Interviewer: The target is a DUF1599 domain-containing protein from Peptoniphilus, possibly a single domain of it.

Its sequence: MGREEREEQFLENYENTLEELANTFFVKNERYGNSFTDTIEDYGLVASIVRLTDKFNRMTTLYKNKELDCDDEPIIDTMLDMANYLIMTVAYLKNSNGTLKLEEQ

The starting design, a 66-residue minibinder: MKKKKKKILKELAEVLIEFLIAVIAFAINIENDDDDDDEEGEELFKKLKPLWKEIQPLLIELMKNQ

This is the structural model for those sequences.
């Protein structure tokens, strides 16, 4: 069962990645008052999309030109930054869409 | 109209979530240091561009309805 074992390992890796993202967010939120949440609230969706565009372009460049992927800012850090920005953007959209909760349940 | 804006925001959130999942999957693949000619990595990478391209028209349409 190589396929089922690989799928199980992927789900474990996914859960671990989510935990890492959450820990990074909570540490930053406690330490800085969550500056990119403030930025999204001040400037709205466009600010988040601009930052995501920069990160996406950097990720694409590093992946296509692996010799540029040096140790001081590896491609994985860019990917994790993108993931956190995406989570924050979705949270913003949920508030703007008036679906803060599905009726608090 | 408020209904049109709400529809655009919902569609954008759905695309962003799909893109997020794809980014996390791609990151997991990169971290595993795949030396199997990285076929899975290329497939994951190829999913990102179309999803990213779906965001731009939704953003533009949202800005026009402001």
């Amino acid at each position: 069962m190589g396929r089922e074992e690989r799928e199980e390992q992927f789900l474990e890796n996914y859960e671990n990645t989510l935990e890492e993202l959450a820990n990074t967010f909570f540490v930053k939120n406690e330490r800085y008052g969550n500056s990119f949440t403030d930025t999204i609230e001040d400037y709205g969706l466009v600010a988040s999309i601009v930052r995501l565009t920069d990160k996406f372009n950097r990720m694409t460049t590093l992946y296509k030109n692996k010799e540029l992927d040096c140790d001081d800012e590896p491609i994985i850090d860019t990917m994790l930054d993108m993931a956190n920005y995406l989570i924050m953007t979705v949270a913003y959209l949920k508030n703007s869409n008036g679906t803060l909760k599905l009726e608090e349940q | 109209m408020k209904k049109k804006k709400k529809k655009i925001l919902k569609e954008l959130a759905e695309v962003l979530i799909e893109f997020l999942i794809a980014v996390i999957a791609f990151a997991i693949n990169i971290e595993n240091d795949d030396d199997d000619d990285d076929e899975e990595g290329e497939e994951l990478f190829k999913k990102l561009k179309p999803l990213w391209k779906e965001i731009q028209p939704l953003l533009i349409e949202l800005m026009k309805n402001q």

What is the site like?

Designer: It is helical and largely hydrophobic. The binder's first helix lies along target residues including Y14, M79, L86, V90 and L93, while its second covers L45, I49, F56 and Y63. All the structures and binding effects here come from a prediction model, not from laboratory tests.

Interviewer: The first trial makes A13I and L59M in the binder. What happens?

Designer: The variant is expected to be a stronger binder and becomes the working design. In the first helix, the small A13 hardly reaches the target, whereas isoleucine rests against target L93 and K94. In the second, M59 keeps target I49 and gives up L45, which binder L62 and M63 pick up. Fuller nonpolar coverage may explain the gain, though neither mutation is isolated.

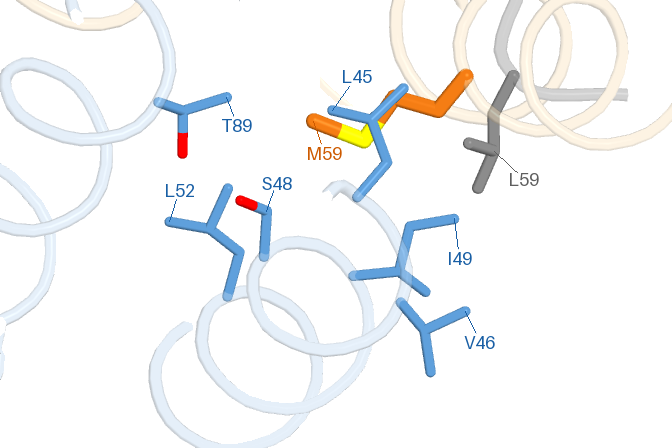
L59M near target L45 and I49, with the old side chain gray, the new one orange and target residues blue. The close-ups each come from a single predicted structure, whose polar contacts are dashed; the text follows the consensus of the predictions, so the two can differ.

Interviewer: What about A25L with E42Q?

Designer: Expect a comparable binder, so neither is kept. Leucine at 25 meets target F10 just as alanine does. Position 42, in the second helix, trades packing on target Y63 for a backbone hydrogen bond with it.

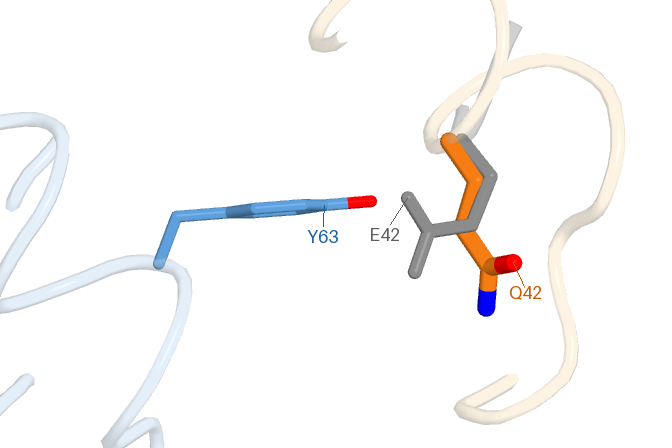
E42Q beside target Y63.

Interviewer: And F26Y with L48F?

Designer: That is expected to be a much weaker binder, with no reliable pose. F26 normally sits among target M59, Y63 and M79, and binder L48 also touches that M59. An added hydroxyl and a bulkier neighbour could crowd this patch.

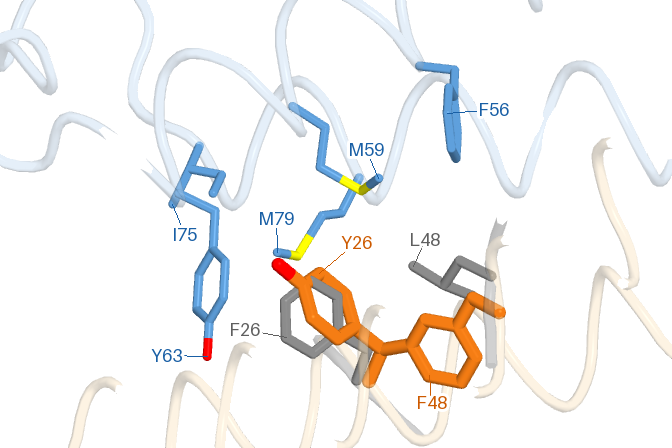
F26Y and L48F, laid onto the earlier pose, near target F56, M59, Y63 and M79.

Interviewer: How do F19L, G41I and M63W fare?

Designer: They give what is expected to be a stronger binder, and all three join the working design. L19 retains target L86 but lets go of F56 and M82, and binder L48 now reaches that F56. I41 supplies a side chain against target Y63, which glycine only grazes. W63, late in the second helix, covers target G44 and V46, where methionine covers L45, V46 and I49. The credit belongs to the set.

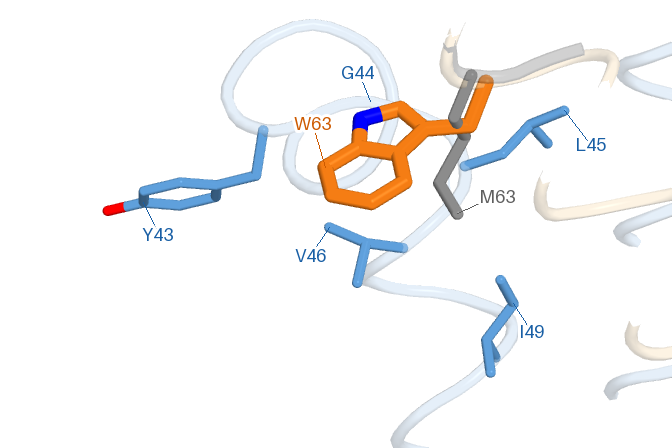
M63W near target G44, L45, V46 and I49.

Interviewer: What follows from L12F and L16Q?

Designer: A far weaker binder is expected, and the model cannot place it confidently. These first-helix leucines lie on target L93 and V90, respectively. A polar amide probably suits that greasy surface poorly, and the larger ring may not fit.

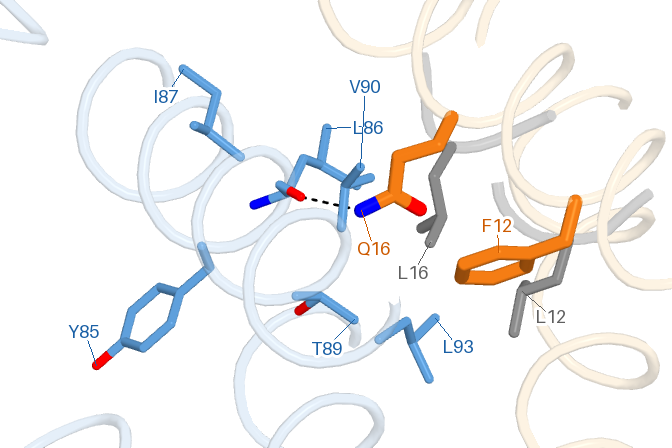
L16Q and L12F near target L86, V90 and L93.

Interviewer: Take I21V, F45S and L62Y.

Designer: This variant is expected to bind much more weakly. Position 21 still skims target Y14, and 62 still meets target L45. The clearest change is at 45, where serine abandons the ring's contacts with target T60, Y63 and K64. Binder E42 also loses its hydrogen bond to Y63, suggesting that this stretch of the second helix loosens.

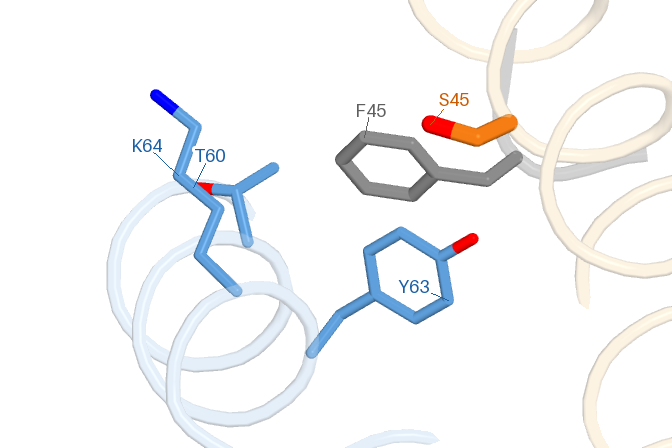
F45S beside target T60, Y63 and K64.

Interviewer: What about L9I, A27W and Q56L?

Designer: The expectation is a weaker binder. I9 preserves the contacts with target L93 and N97, and L56 has no lasting partner. W27 reaches beyond target M79 to T17, E20, L21, I76 and L80, but binder V23 loses M79. The big ring may disturb its neighbours, so touching more need not mean fitting better.

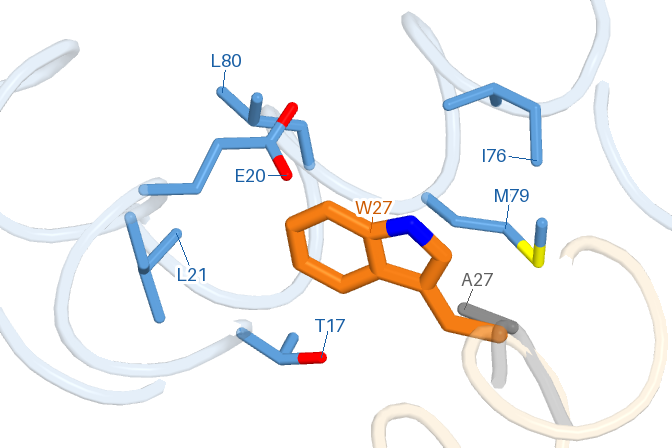
A27W among target T17, E20, L21, I76, M79 and L80.

Interviewer: Suppose L12F and F26Y are combined with I41L.

Designer: The result is expected to be a far weaker binder, without a trustworthy pose. The original residues cover target L93 and the patch around Y63. L12F and F26Y each recur from an earlier setback, which makes both suspect without settling which does harm.

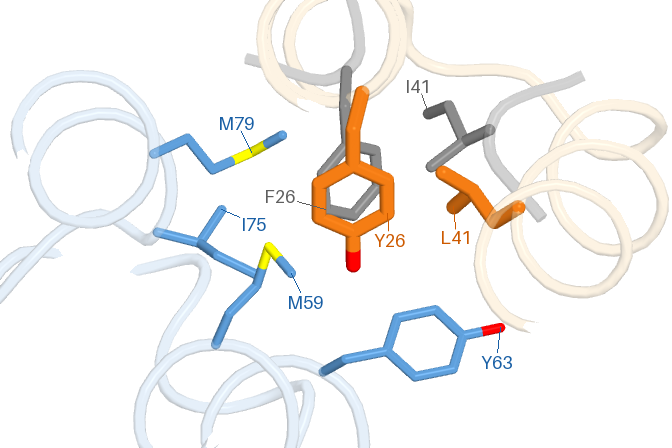
F26Y and I41L near target M59, Y63 and M79.

Interviewer: And F26M with E42D?

Designer: Predicted binding is about level, and the working design stays. Methionine holds target M59 and M79 while releasing Y63, and D42 preserves the hydrogen bond to Y63. A flexible nonpolar side chain apparently can stand in for the ring at 26.

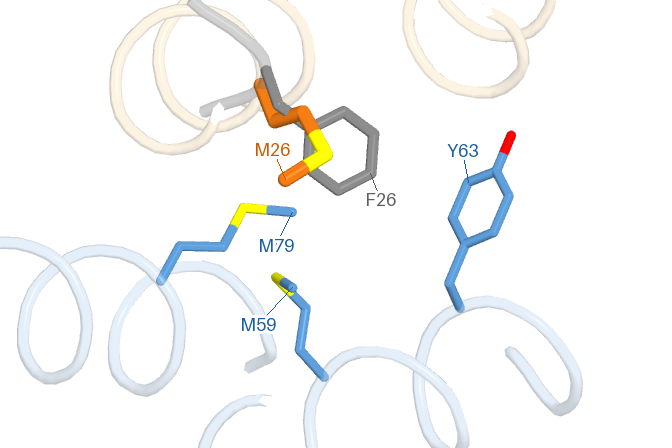
F26M near target M59, Y63 and M79.

Interviewer: What do I30E, E31D and E42R do?

Designer: Together they are expected to make a much weaker binder. E30 forfeits isoleucine's packing on target Y63 and M79, D31 leaves target I76, and R42 merely brushes Y63, without the hydrogen bond. The whole pose shifts, perhaps because a charge now replaces a hydrophobic contact.

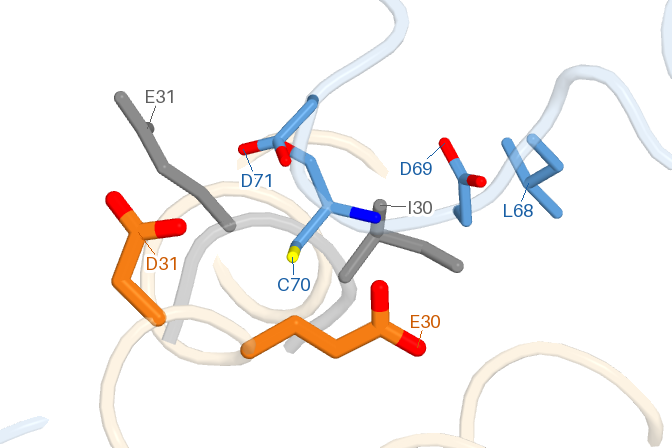
I30E and E31D, with the old binder laid onto the new pose, near target L68, D69, C70 and D71.

Interviewer: How about I24V and I28T?

Designer: It is expected to be neither a stronger nor a weaker binder, so these are not adopted. The shorter V24 keeps target Y14 and T17 but loses L21. T28 maintains contact with target F10, N13 and Y14 and adds a hydrogen bond to T17, while binder E31 comes near the like-charged target E20. Gains and losses may cancel.

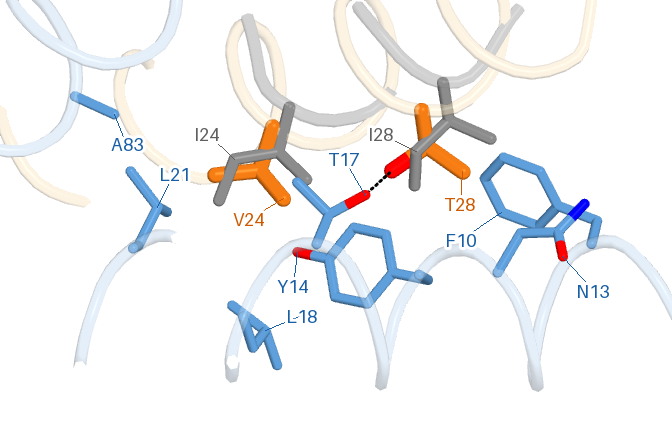
I24V and I28T near target F10, N13, Y14, T17 and L21.

Interviewer: Consider L16P, I30L and I60V.

Designer: A much weaker binder is expected, with no dependable pose. Proline is the natural suspect, since it disrupts helices and replaces the leucine on target V90. Still, the change at 30, against target Y63 and M79, could contribute. I60 scarcely touches target I49 to begin with.

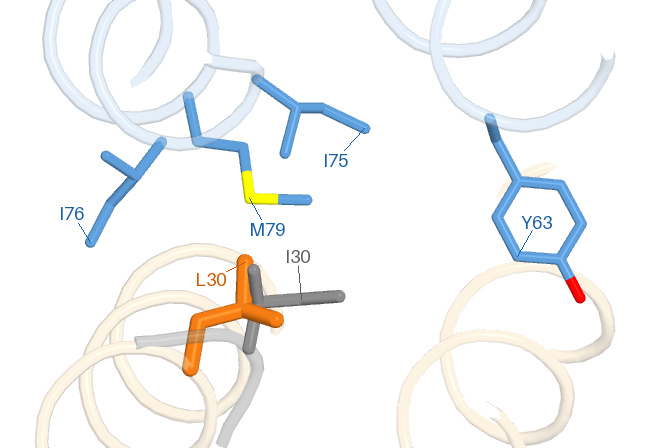
I30L near target Y63, I76 and M79.

Interviewer: What happens with L9A, F45M and M59R?

Designer: This one is expected to be a weaker binder. A9 loses target L93 and hardly reaches N97, and M45 keeps target T60 and Y63 but drops K64. R59 brings a charge against the nonpolar target V46 and I49. Any of these could be costly.

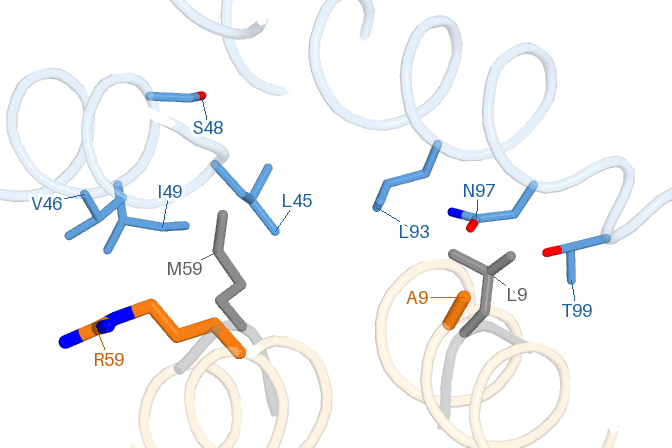
M59R and L9A with target residues including V46, I49, L93 and N97.

Interviewer: And L16S with E31D?

Designer: Expect a far weaker binder. D31 still contacts target I76, but S16 only grazes target L86 and V90. That points to the loss of leucine, consistent with the other replacements at 16.

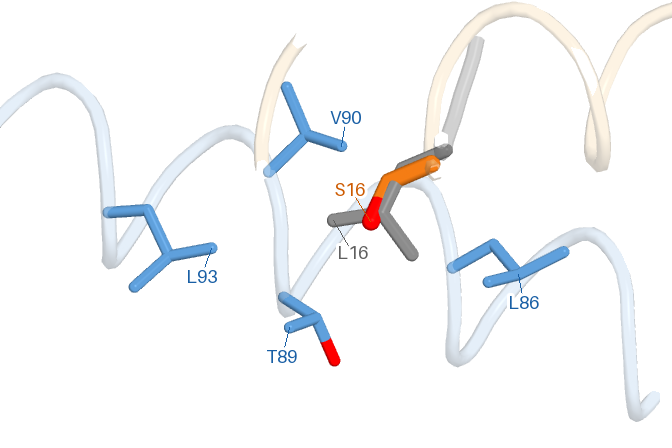
L16S near target L86, V90 and L93.

Interviewer: Where do L19A and E42K lead?

Designer: They lead to a much weaker predicted binder. A19 still touches target L86, though with a smaller side chain. K42 loses the hydrogen bond to target Y63, as arginine does, and binder I30 also leaves Y63. Either the reduced bulk or the reversed charge may be responsible.

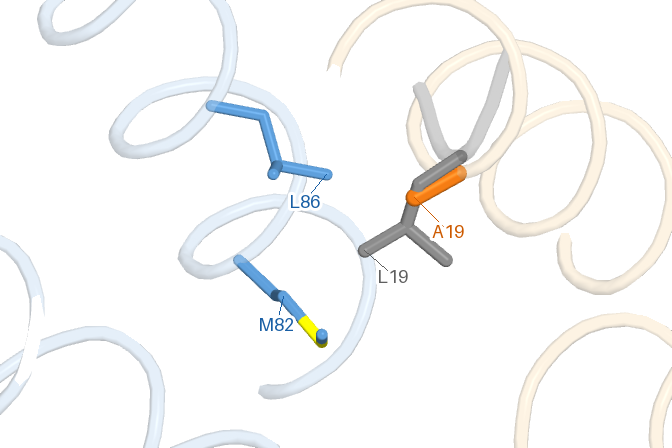
L19A beside target M82 and L86.

Interviewer: What about L9F, I21G and F45W?

Designer: The variant is expected to be a weaker binder. F9 keeps target L93 but not N97, and W45 exchanges target K64 for M59, while binder L48 loses target F56. G21 stays peripheral, though glycine may destabilize the first helix. The contacts single out no cause.

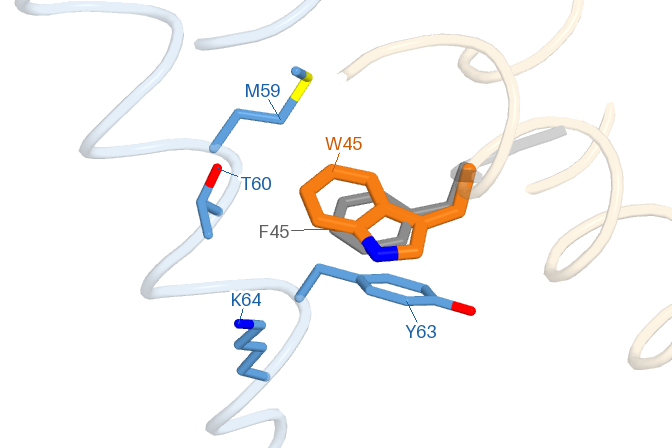
F45W near target M59, T60, Y63 and K64.

Interviewer: How do I13M, L20I and A27L turn out?

Designer: A far weaker binder is expected, and its placement is uncertain. All three are first-helix contacts: I13 on target L93 and K94, L20 on A83, L86 and I87, and A27 on M79. The replacements are nonpolar too, so shape is the likelier problem.

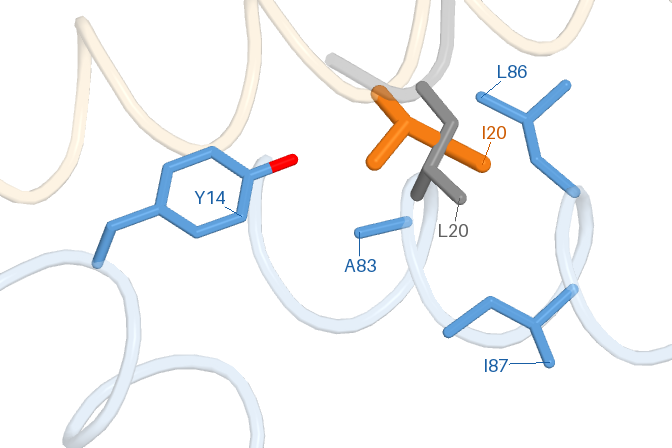
L20I, laid onto the earlier pose, near target Y14, A83, L86 and I87.

Interviewer: And V23Y, W63M and Q66H?

Designer: This is expected to be a much weaker binder, with no convincing pose. V23 sits against target M79 and M82, where tyrosine may lack room. W63M restores a residue that earlier designs accommodate, and Q66, at the chain's end, has no stable contact, so suspicion falls on 23.

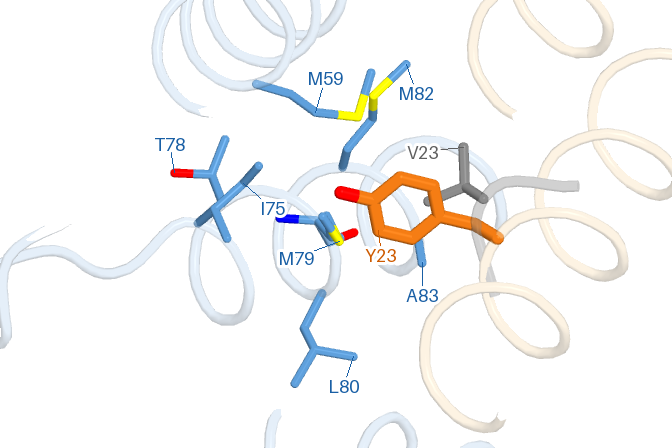
V23Y, laid onto the earlier pose, near target M79, M82 and A83.

Interviewer: What about L19S with L20N?

Designer: The pair is expected to give a far weaker binder. S19 nearly loses target L86, and N20 keeps target A83 and L86 but loses I87. Polar groups are probably poor substitutes on this hydrophobic stretch.

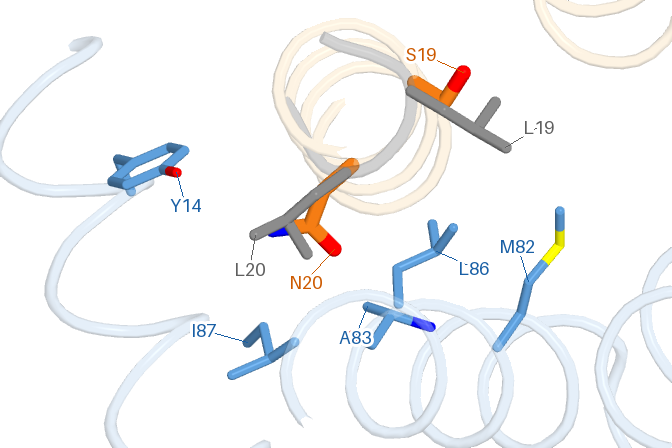
L20N and L19S near target A83, L86 and I87.

Interviewer: Which design comes out best overall?

Designer: The working design from the fourth trial, carrying A13I, F19L, G41I, L59M and M63W. It is expected to be a much stronger binder than the start, and its interface is confidently predicted.

Its sequence: MKKKKKKILKELIEVLIELLIAVIAFAINIENDDDDDDEEIEELFKKLKPLWKEIQPLMIELWKNQ

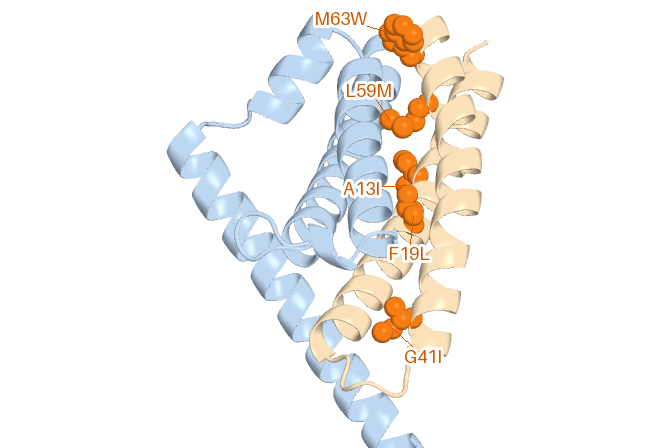
The final complex, with the target pale blue, the binder pale orange and side chains that differ from the start as orange spheres.

Interviewer: So what does this target want from a binder?

Designer: The predictions favor two helices with well-fitted nonpolar faces, though grouped mutations make each preference an inference. In the first helix, that means leucines at 9, 12, 16, 19 and 20 and isoleucine at 13, along the target stretch from A83 to N97. Around target M79, they favor compact V23 and A27, phenylalanine or methionine at 26, and I30. Positions 24 and 28 tolerate valine and threonine together.

In the second helix, they favor I41 and F45 against target Y63, with a hydrogen-bonding partner such as glutamate or aspartate at 42. L48 and W52 cover target F56, while M59, L62 and W63 cover the target stretch from G44 to I49.

The predictions argue against polar residues at 16, 19, 20 or 30, positive charge at 42, replacing F45, extra bulk at 12, 23, 26 or 27, and proline within the binding helix.